# Ribosome-binding factor A and a nanobody, one trial at a time

The target is ribosome-binding factor A from the Parcubacteria group, shown here as a sequence that may be only one domain of the protein: MRKLGNEPLKINDSPANRRLPKLESLLRSEVGSAMERELELPGGALLTITSVKVLPDLSQTRIGVSILPTEKQDQVFKILISATANLQRIVNRRLKLYRVPRLSFYFDDSLEKADKIDRLLDNLSTK

The binder is a nanobody, numbered sequentially along the chain, and it starts as: QVQLVESGGGLVQPGRSLRLSCAASGYNLRYAILAWYRQAPGKQRELVASIDVGGSTYYADSVKGRFTISRDNGKNTVYLQMNSLKPEDTAVYYCNVFGLDYWGQGTQVTVSS

Every structure and every binding outcome described here comes from computational prediction, and nothing was measured in a laboratory.

## 1. I33F/S56A/G99A

Does I33F/S56A/G99A, a set touching all three binding loops, improve binding to the target? No, it is predicted to make binding far worse, so the starting sequence remains the best design so far. In that design, I33 in CDR1 packs against the target's R62 and Y106, S56 in CDR2 hydrogen-bonds to the target's R102, and G99 in CDR3 sits near Y106 with little real contact. The variant has no reliable predicted placement, so its new contacts can't be read. Alanine can't replace the side-chain hydrogen bond of S56, which may contribute, but the three mutations can't be separated.

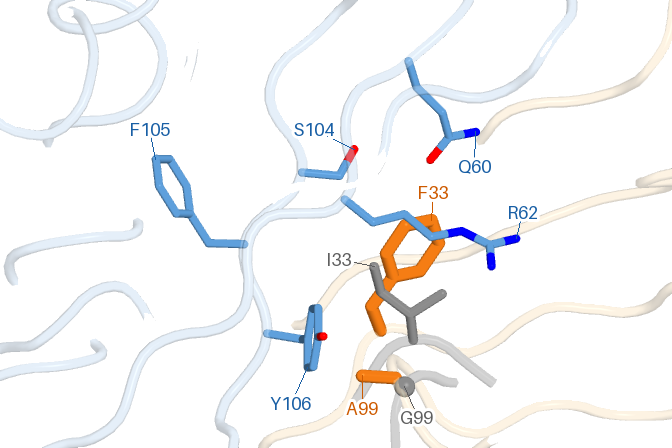
Binder mutations I33F and G99A near target residues R62, S104, F105 and Y106, with the old side chains in gray, the new ones in orange and the target in blue. In every panel, a dashed line is a polar contact in that particular model; the description keeps to bonds found in a majority of the models.

## 2. F98I

Does F98I, a single mutation in CDR3, raise binding? It doesn't; predicted binding is about flat, and the starting sequence is kept. F98 packs against the target's R62 and Y106. I98 still packs against R62 but loses Y106, and elsewhere the binder's Y58 lets go of the target's L55. Isoleucine is not aromatic, but it is still a sizeable hydrophobic side chain, which may be why the lost contacts cost so little.

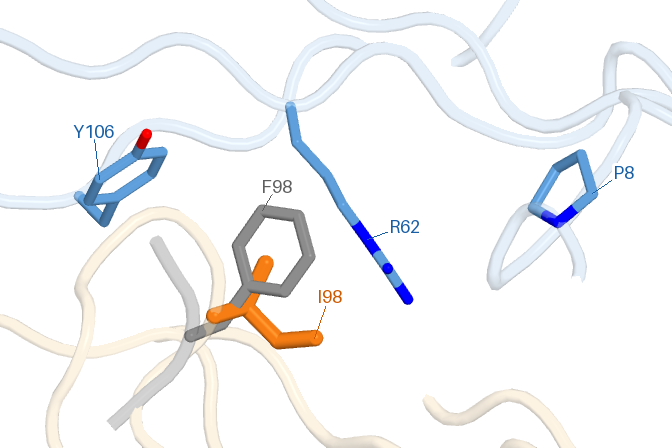
Binder mutation F98I beside target residues R62 and Y106.

## 3. D52Y/F98Y/G99E

Can the D52Y/F98Y/G99E variant out-bind the best design so far? No, it falls far short in the prediction, and the starting sequence stays in place. D52, in CDR2, hydrogen-bonds to the target's S104 and packs against it. F98 lies on R62 and Y106, while G99 next door makes only marginal contact with Y106. The model gives no trustworthy pose for the variant, so the fate of these contacts is unknown. D52Y does swap a small acidic side chain for a bulky aromatic one, a plausible source of trouble, though the other two mutations could matter as much.

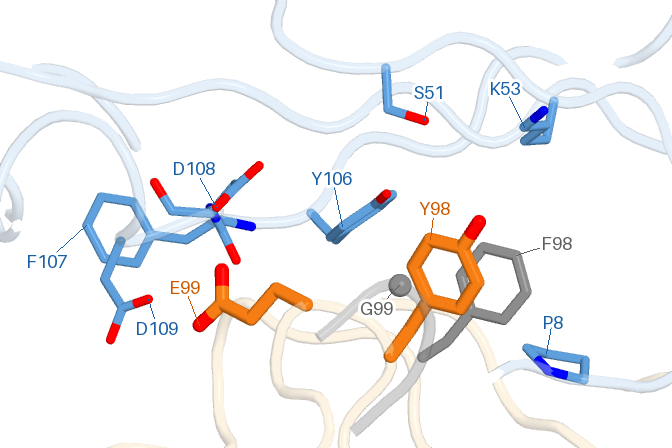
Binder mutations F98Y and G99E, laid onto the earlier design's pose, near target residues K53, Y106, F107 and D109.

## 4. A32Q

Will A32Q, a single mutation in CDR1, let the binder engage the target more strongly? Yes, more strongly, according to the prediction, and Q32 is carried forward in the new best design so far. A32 makes only slight contact with the target's Y106. Q32 places a side-chain hydrogen bond on the backbone of F107. Its polar amide can make a bond that alanine's methyl group can't, which probably accounts for the gain. The modelled improvement comes even though S56 loses its hydrogen bond to R102.

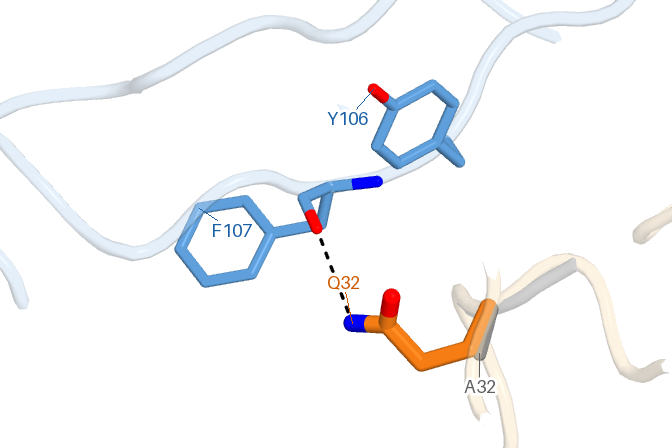
Binder mutation A32Q beside target residues Y106 and F107.

## 5. Y27D/R30K/S50V

Would you expect Y27D/R30K/S50V to loosen this binder's hold on the target? Yes, it is predicted to loosen it greatly, and the design carrying Q32 is retained. Y27 and R30 are in CDR1, S50 in CDR2. Y27 sits loosely near the target's F107 and D109, and D27 brings a negative charge close to the negative D109. K30 keeps R30's salt bridge with D74. V50 loses the hydrogen bond that S50 makes to R62. The new charge clash and the lost hydrogen bond are both reasonable suspects, but the trial doesn't say which weighs more.

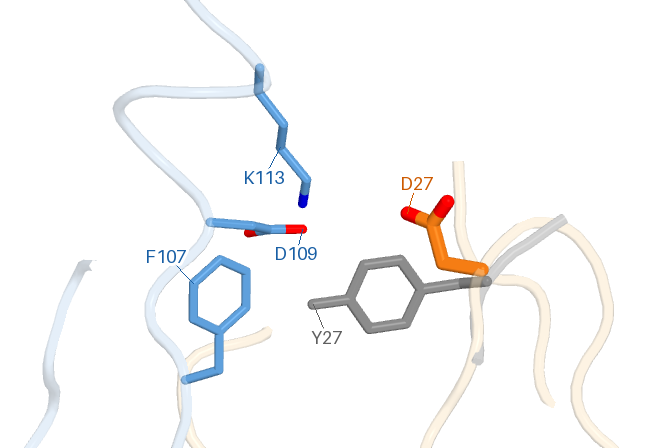
Binder mutation Y27D near target residues F107, D109 and K113.

## 6. Y31W/S56N

Does Y31W/S56N improve binding to the target? Yes, it is predicted to, and both mutations join Q32 in the best design so far. Y31, in CDR1, hydrogen-bonds to the target's D74, packs on D74 and F77, and pairs backbone to backbone with F107. W31 keeps both kinds of hydrogen bond and the contact with F77, and now packs on K78 as well. In CDR2, S56 only grazes R102, whereas N56 packs against it. The larger aromatic surface of tryptophan may help, but the pose also shifts and the two mutations arrive together, so neither can claim the gain.

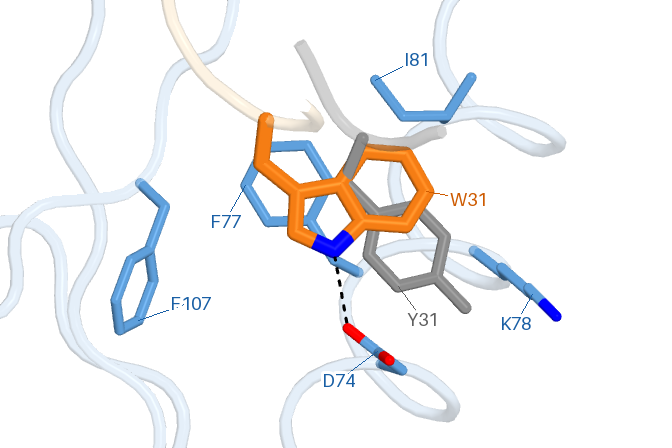
Binder mutation Y31W among target residues D74, F77, K78 and F107.

## 7. I33V/F98L

Does I33V/F98L, a CDR1 and CDR3 pair, raise binding? It doesn't; it lowers it by a large margin in the prediction, and neither mutation is kept. V33 packs against the target's R62 and Y106, just as I33 does. F98 in the current design touches K53, R62 and Y106, and L98 gives up only K53. The binder's pose shifts too. Both new side chains are smaller and may fill the space less well, but the listed contacts don't really explain so steep a drop.

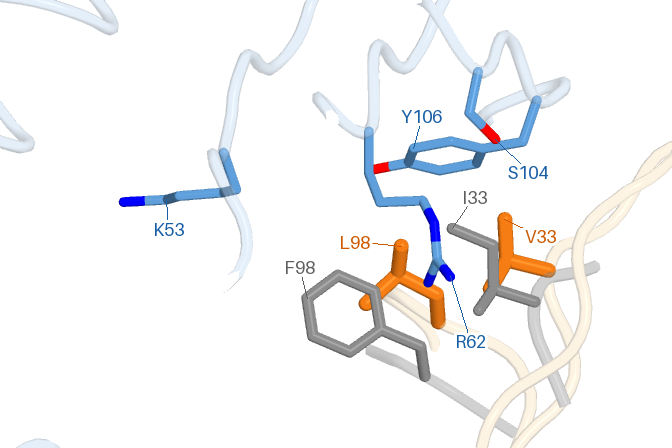
Binder mutations I33V and F98L near target residues K53, R62 and Y106.

## 8. G99N

Can the G99N variant, changed only in CDR3, out-bind the best design so far? No, it roughly ties in the prediction, so G99 stays for now. G99 comes near the target's R2 without much contact. N99 instead hydrogen-bonds to Y106 and packs on it, as asparagine's polar side chain allows. In exchange, the pose shifts and F98 loses its contact with K53. The gain and the loss may offset each other, leaving predicted binding about where it was.

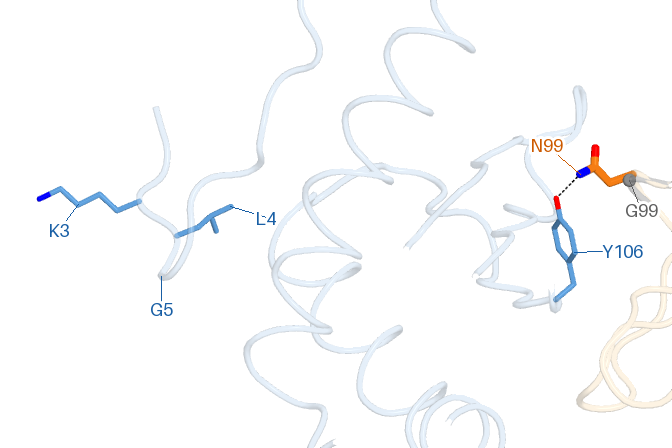
Binder mutation G99N near target residues K3, L4, G5 and Y106.

## 9. I33F/D52T/G99T

Will I33F/D52T/G99T let the binder engage the target more strongly? No, far less strongly, by the model's ranking, and the best design so far is unchanged. F33 actually touches more of the target than I33 does, adding S104 and F105 to R62 and Y106. T99 packs on Y106, as does V53. Against that, T52 loses D52's hydrogen bond to S104, S50 loses its hydrogen bond to R62, and F98 loses K53. The pose moves as well. The lost polar contacts probably outweigh the added packing, though the trial can't assign the damage to one mutation.

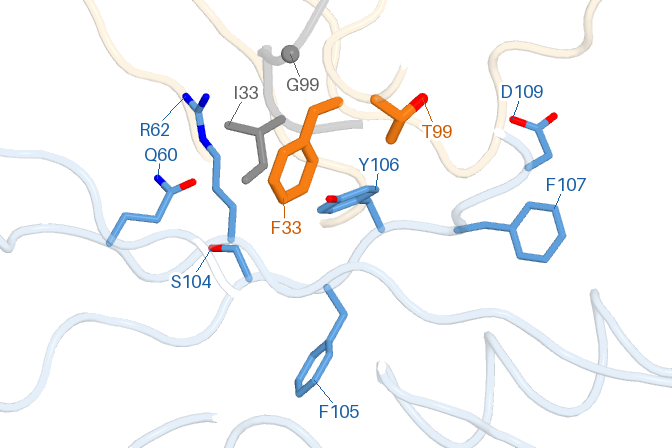
Binder mutations I33F and G99T near target residues R62, S104, F105 and Y106.

## 10. Y27N/F98D/G99S

Would you expect Y27N/F98D/G99S to loosen this binder's hold on the target? Yes, it is predicted to loosen, and none of the three is adopted. In CDR3, F98 packs on K53, R62 and Y106. D98 trades all of that for a salt bridge with R62, while S99 gains packing on Y106. In CDR1, N27 sits as loosely near D109 as Y27 did. The pose shifts, and R30 is no longer close to the like-charged K78. The likeliest cost is the hydrophobic surface lost at position 98, which one charged contact may not repay.

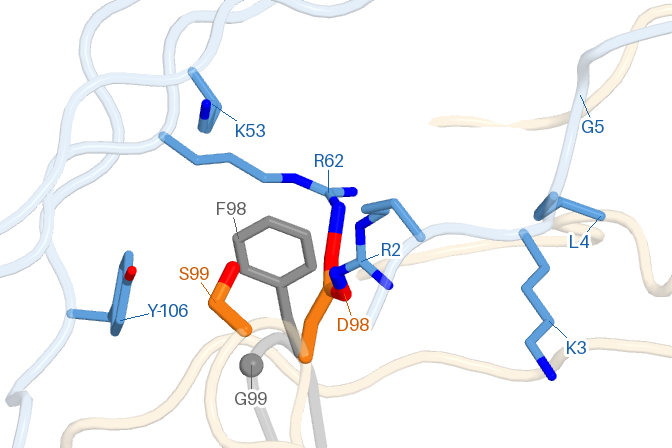
Binder mutations F98D and G99S near target residues K53, R62 and Y106.

## 11. G54L/G99N/L100T

Does G54L/G99N/L100T improve binding to the target? Yes, it is predicted to, and all three mutations enter the best design so far. G54, in CDR2, has no steady contact, while L54 packs on the target's I81 and T84. In CDR3, N99 again hydrogen-bonds to Y106 and packs on it. L100 only brushed R2, and T100 touches nothing steadily. The pose shifts, and Y102 gains a hydrogen bond to K113. G99N alone was roughly neutral on this same background, so the gain seems to need at least one of its partners. L54's new hydrophobic contact is a plausible contributor.

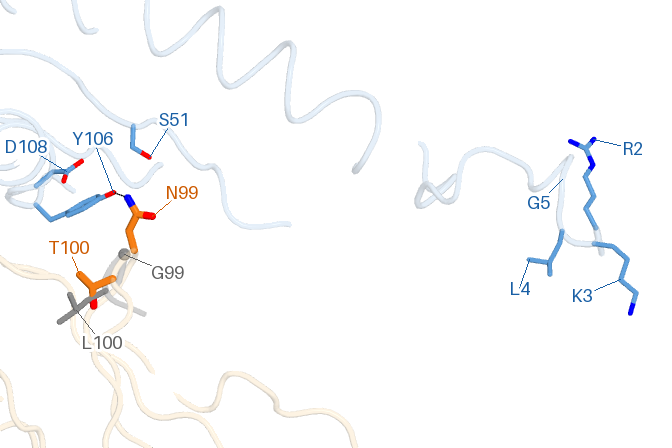
Binder mutations G99N and L100T near target residues R2, K3, Y106 and D108.

## 12. L54M/T57I/F98S

Does L54M/T57I/F98S raise binding? It doesn't; it lowers it in the prediction, and the best design so far holds its place. M54 packs on I81 and T84 just as L54 does. T57, also in CDR2, loses only a slight contact with Q60 when it becomes isoleucine. In CDR3, S98 keeps Y106 but drops K53 and R62, and N99 loses its hydrogen bond to Y106. The small, polar serine offers far less surface than phenylalanine, which is the likeliest reason, although the mutations weren't tested apart.

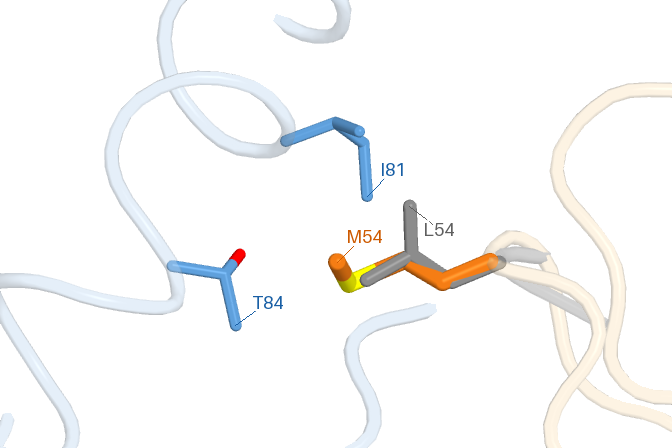
Binder mutation L54M beside target residues I81 and T84.

## 13. Y27H

Can the Y27H variant out-bind the best design so far? No, it about ties in the prediction, and Y27 is retained. This CDR1 residue sits at the fringe of the interface, with only a light touch on the target's D109, and H27 has the same light touch. With so little contact before or after, a flat result is unsurprising.

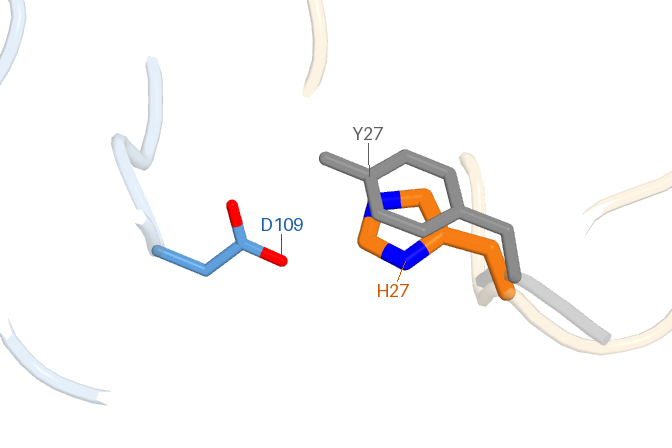
Binder mutation Y27H beside target residue D109.

## 14. I33P/S50N/L54F

Will I33P/S50N/L54F let the binder engage the target more strongly? No, far less strongly, says the prediction, and the best design so far is left alone. Before the change, I33 packs on R62 and Y106, S50 hydrogen-bonds to R62, and L54 packs on I81 and T84. The variant can't be placed with confidence, so there are no new contacts to compare. Proline restricts the backbone, and that may disturb CDR1, but the other two mutations remain possible causes.

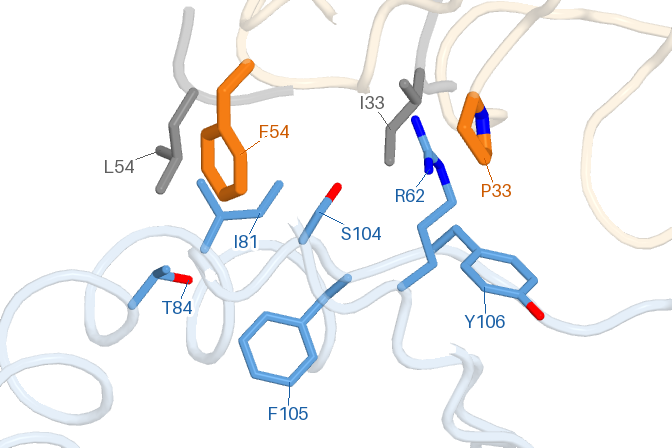
Binder mutations I33P and L54F near target residues R62, I81, T84 and Y106.

## 15. I33S/L54Q

Would you expect I33S/L54Q to loosen this binder's hold on the target? Yes, it is predicted to loosen, and both original residues stay. S33 still packs on R62 but loses Y106, and Q54 keeps I81 but loses T84. There are compensations in CDR2, where the backbone of T57 hydrogen-bonds to the target's Q60 and Y58 packs on D57. Both mutations replace a hydrophobic side chain with a polar one, and that shared loss probably matters more than the new contacts.

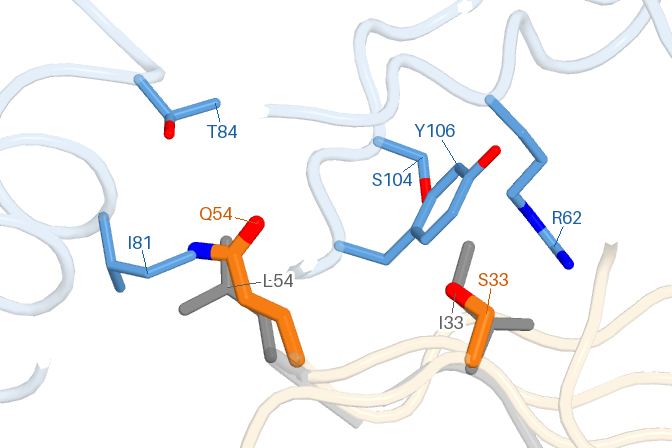
Binder mutations I33S and L54Q near target residues R62, I81, T84 and Y106.

## 16. L29I/L54Q/Y58D

Does L29I/L54Q/Y58D improve binding to the target? No, it's predicted to be roughly neutral, and the best design so far doesn't change. Position 29, in CDR1, has no steady contact with either residue. Q54 this time packs on both I81 and T84, as L54 does. Y58 gives up its packing on L55, but D58 hydrogen-bonds to Q60 and forms a salt bridge with R102, which D52 also joins. The new charge pairing near R102 may make up for the lost packing.

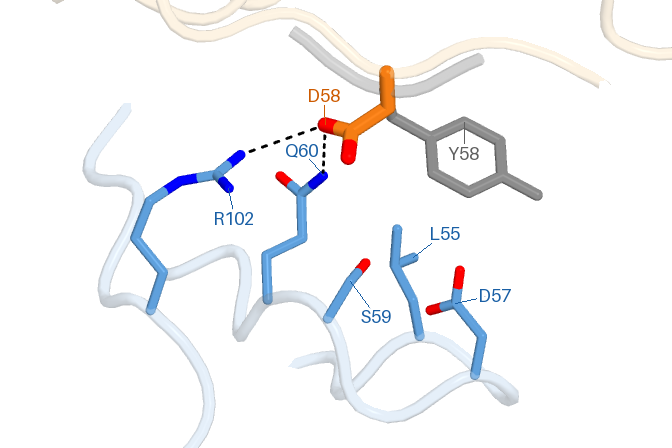
Binder mutation Y58D near target residues L55, Q60 and R102.

## 17. S50A/F98G

Does S50A/F98G raise binding? It doesn't; it lowers it greatly in the prediction, and the pair is dropped. A50 can't make S50's side-chain hydrogen bond to R62 and is left with a faint contact. G98 has no side chain to pack on K53, R62 and Y106, and only grazes R62. The pose shifts, and Y58 picks up a contact with S59. Losing two contacts to R62 at once may explain much of the fall, but how the two mutations share it is unknown.

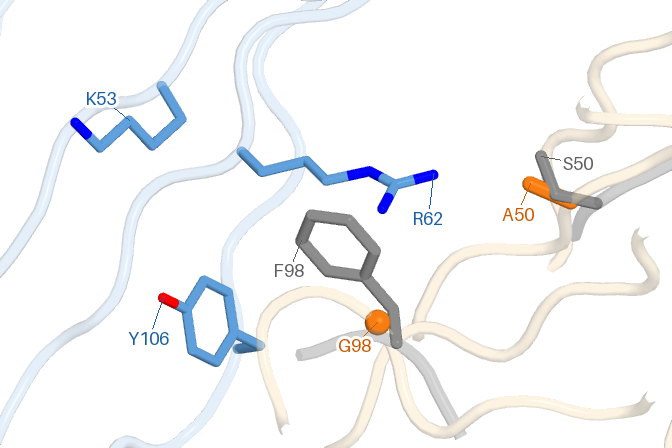
Binder mutations S50A and F98G near target residues K53, R62 and Y106.

## 18. R30L/Y58G/F98W

Can the R30L/Y58G/F98W variant out-bind the best design so far? No, it roughly ties in the prediction, and the design is kept as it was. L30 removes a positive charge that sat close to the target's K78, but makes no steady contact itself. G58 gives up Y58's packing on L55. W98 packs on K53, R62 and Y106 just as F98 does, and Y27 now packs on D109. Tryptophan is another large aromatic, so its tolerance here makes sense.

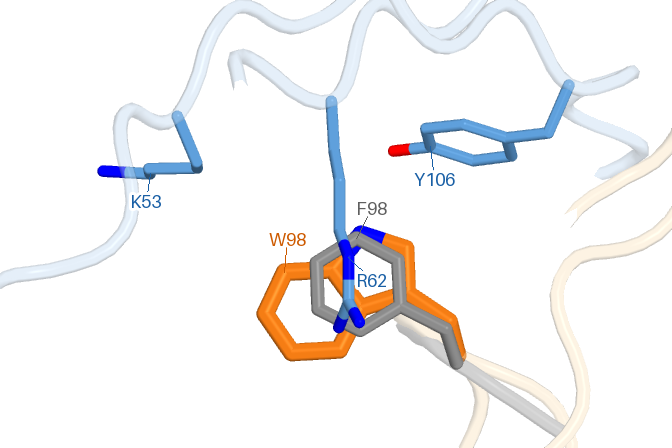
Binder mutation F98W among target residues K53, R62 and Y106.

## What this target wants from a binder

The overall best design is the one reached in trial 11. It carries Y31W, A32Q, G54L, S56N, G99N and L100T, and is predicted to bind far better than the start: QVQLVESGGGLVQPGRSLRLSCAASGYNLRWQILAWYRQAPGKQRELVASIDVLGNTYYADSVKGRFTISRDNGKNTVYLQMNSLKPEDTAVYYCNVFNTDYWGQGTQVTVSS

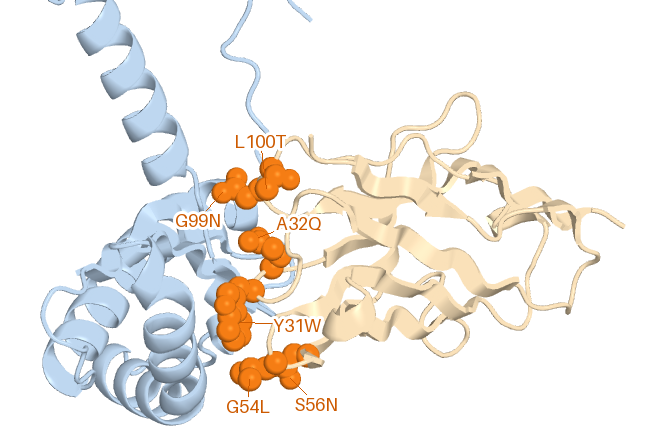
The whole final complex, with the target in pale blue, the binder in pale orange and the side chains that differ from the start as orange spheres.

The predictions favor a hydrophobic center facing the target's R62 and Y106. Position 33 wants isoleucine: phenylalanine, valine, proline and serine all appeared in losing variants, though never alone. Position 98 wants a large hydrophobic side chain. Isoleucine was tolerated alone and tryptophan in a trio, while aspartate, serine and glycine came with losses. Leucine and tyrosine did too, so size and greasiness aren't a guarantee.

Around that center, small polar residues look valuable. S50 hydrogen-bonds to R62 and D52 to S104, and every variant that replaced either one fell far behind, always with other mutations present. Q32, reaching the backbone of F107, has the clearest support, because it was tested by itself.

At the helical edge, an aromatic residue at 31 suits D74, F77 and K78, and a side chain at 54 can reach I81 and T84. Leucine serves at 54, but glutamine was also tolerated in one trio. N99 gives Y106 a polar partner, yet was neutral by itself.

Other positions are more forgiving. Y27 accepts histidine, and position 58 accepted aspartate or glycine within neutral trios. What the predictions advise against is shrinking or charging position 98, disturbing I33, removing the polar groups at 50 and 52, and, more tentatively, placing a negative charge near D109.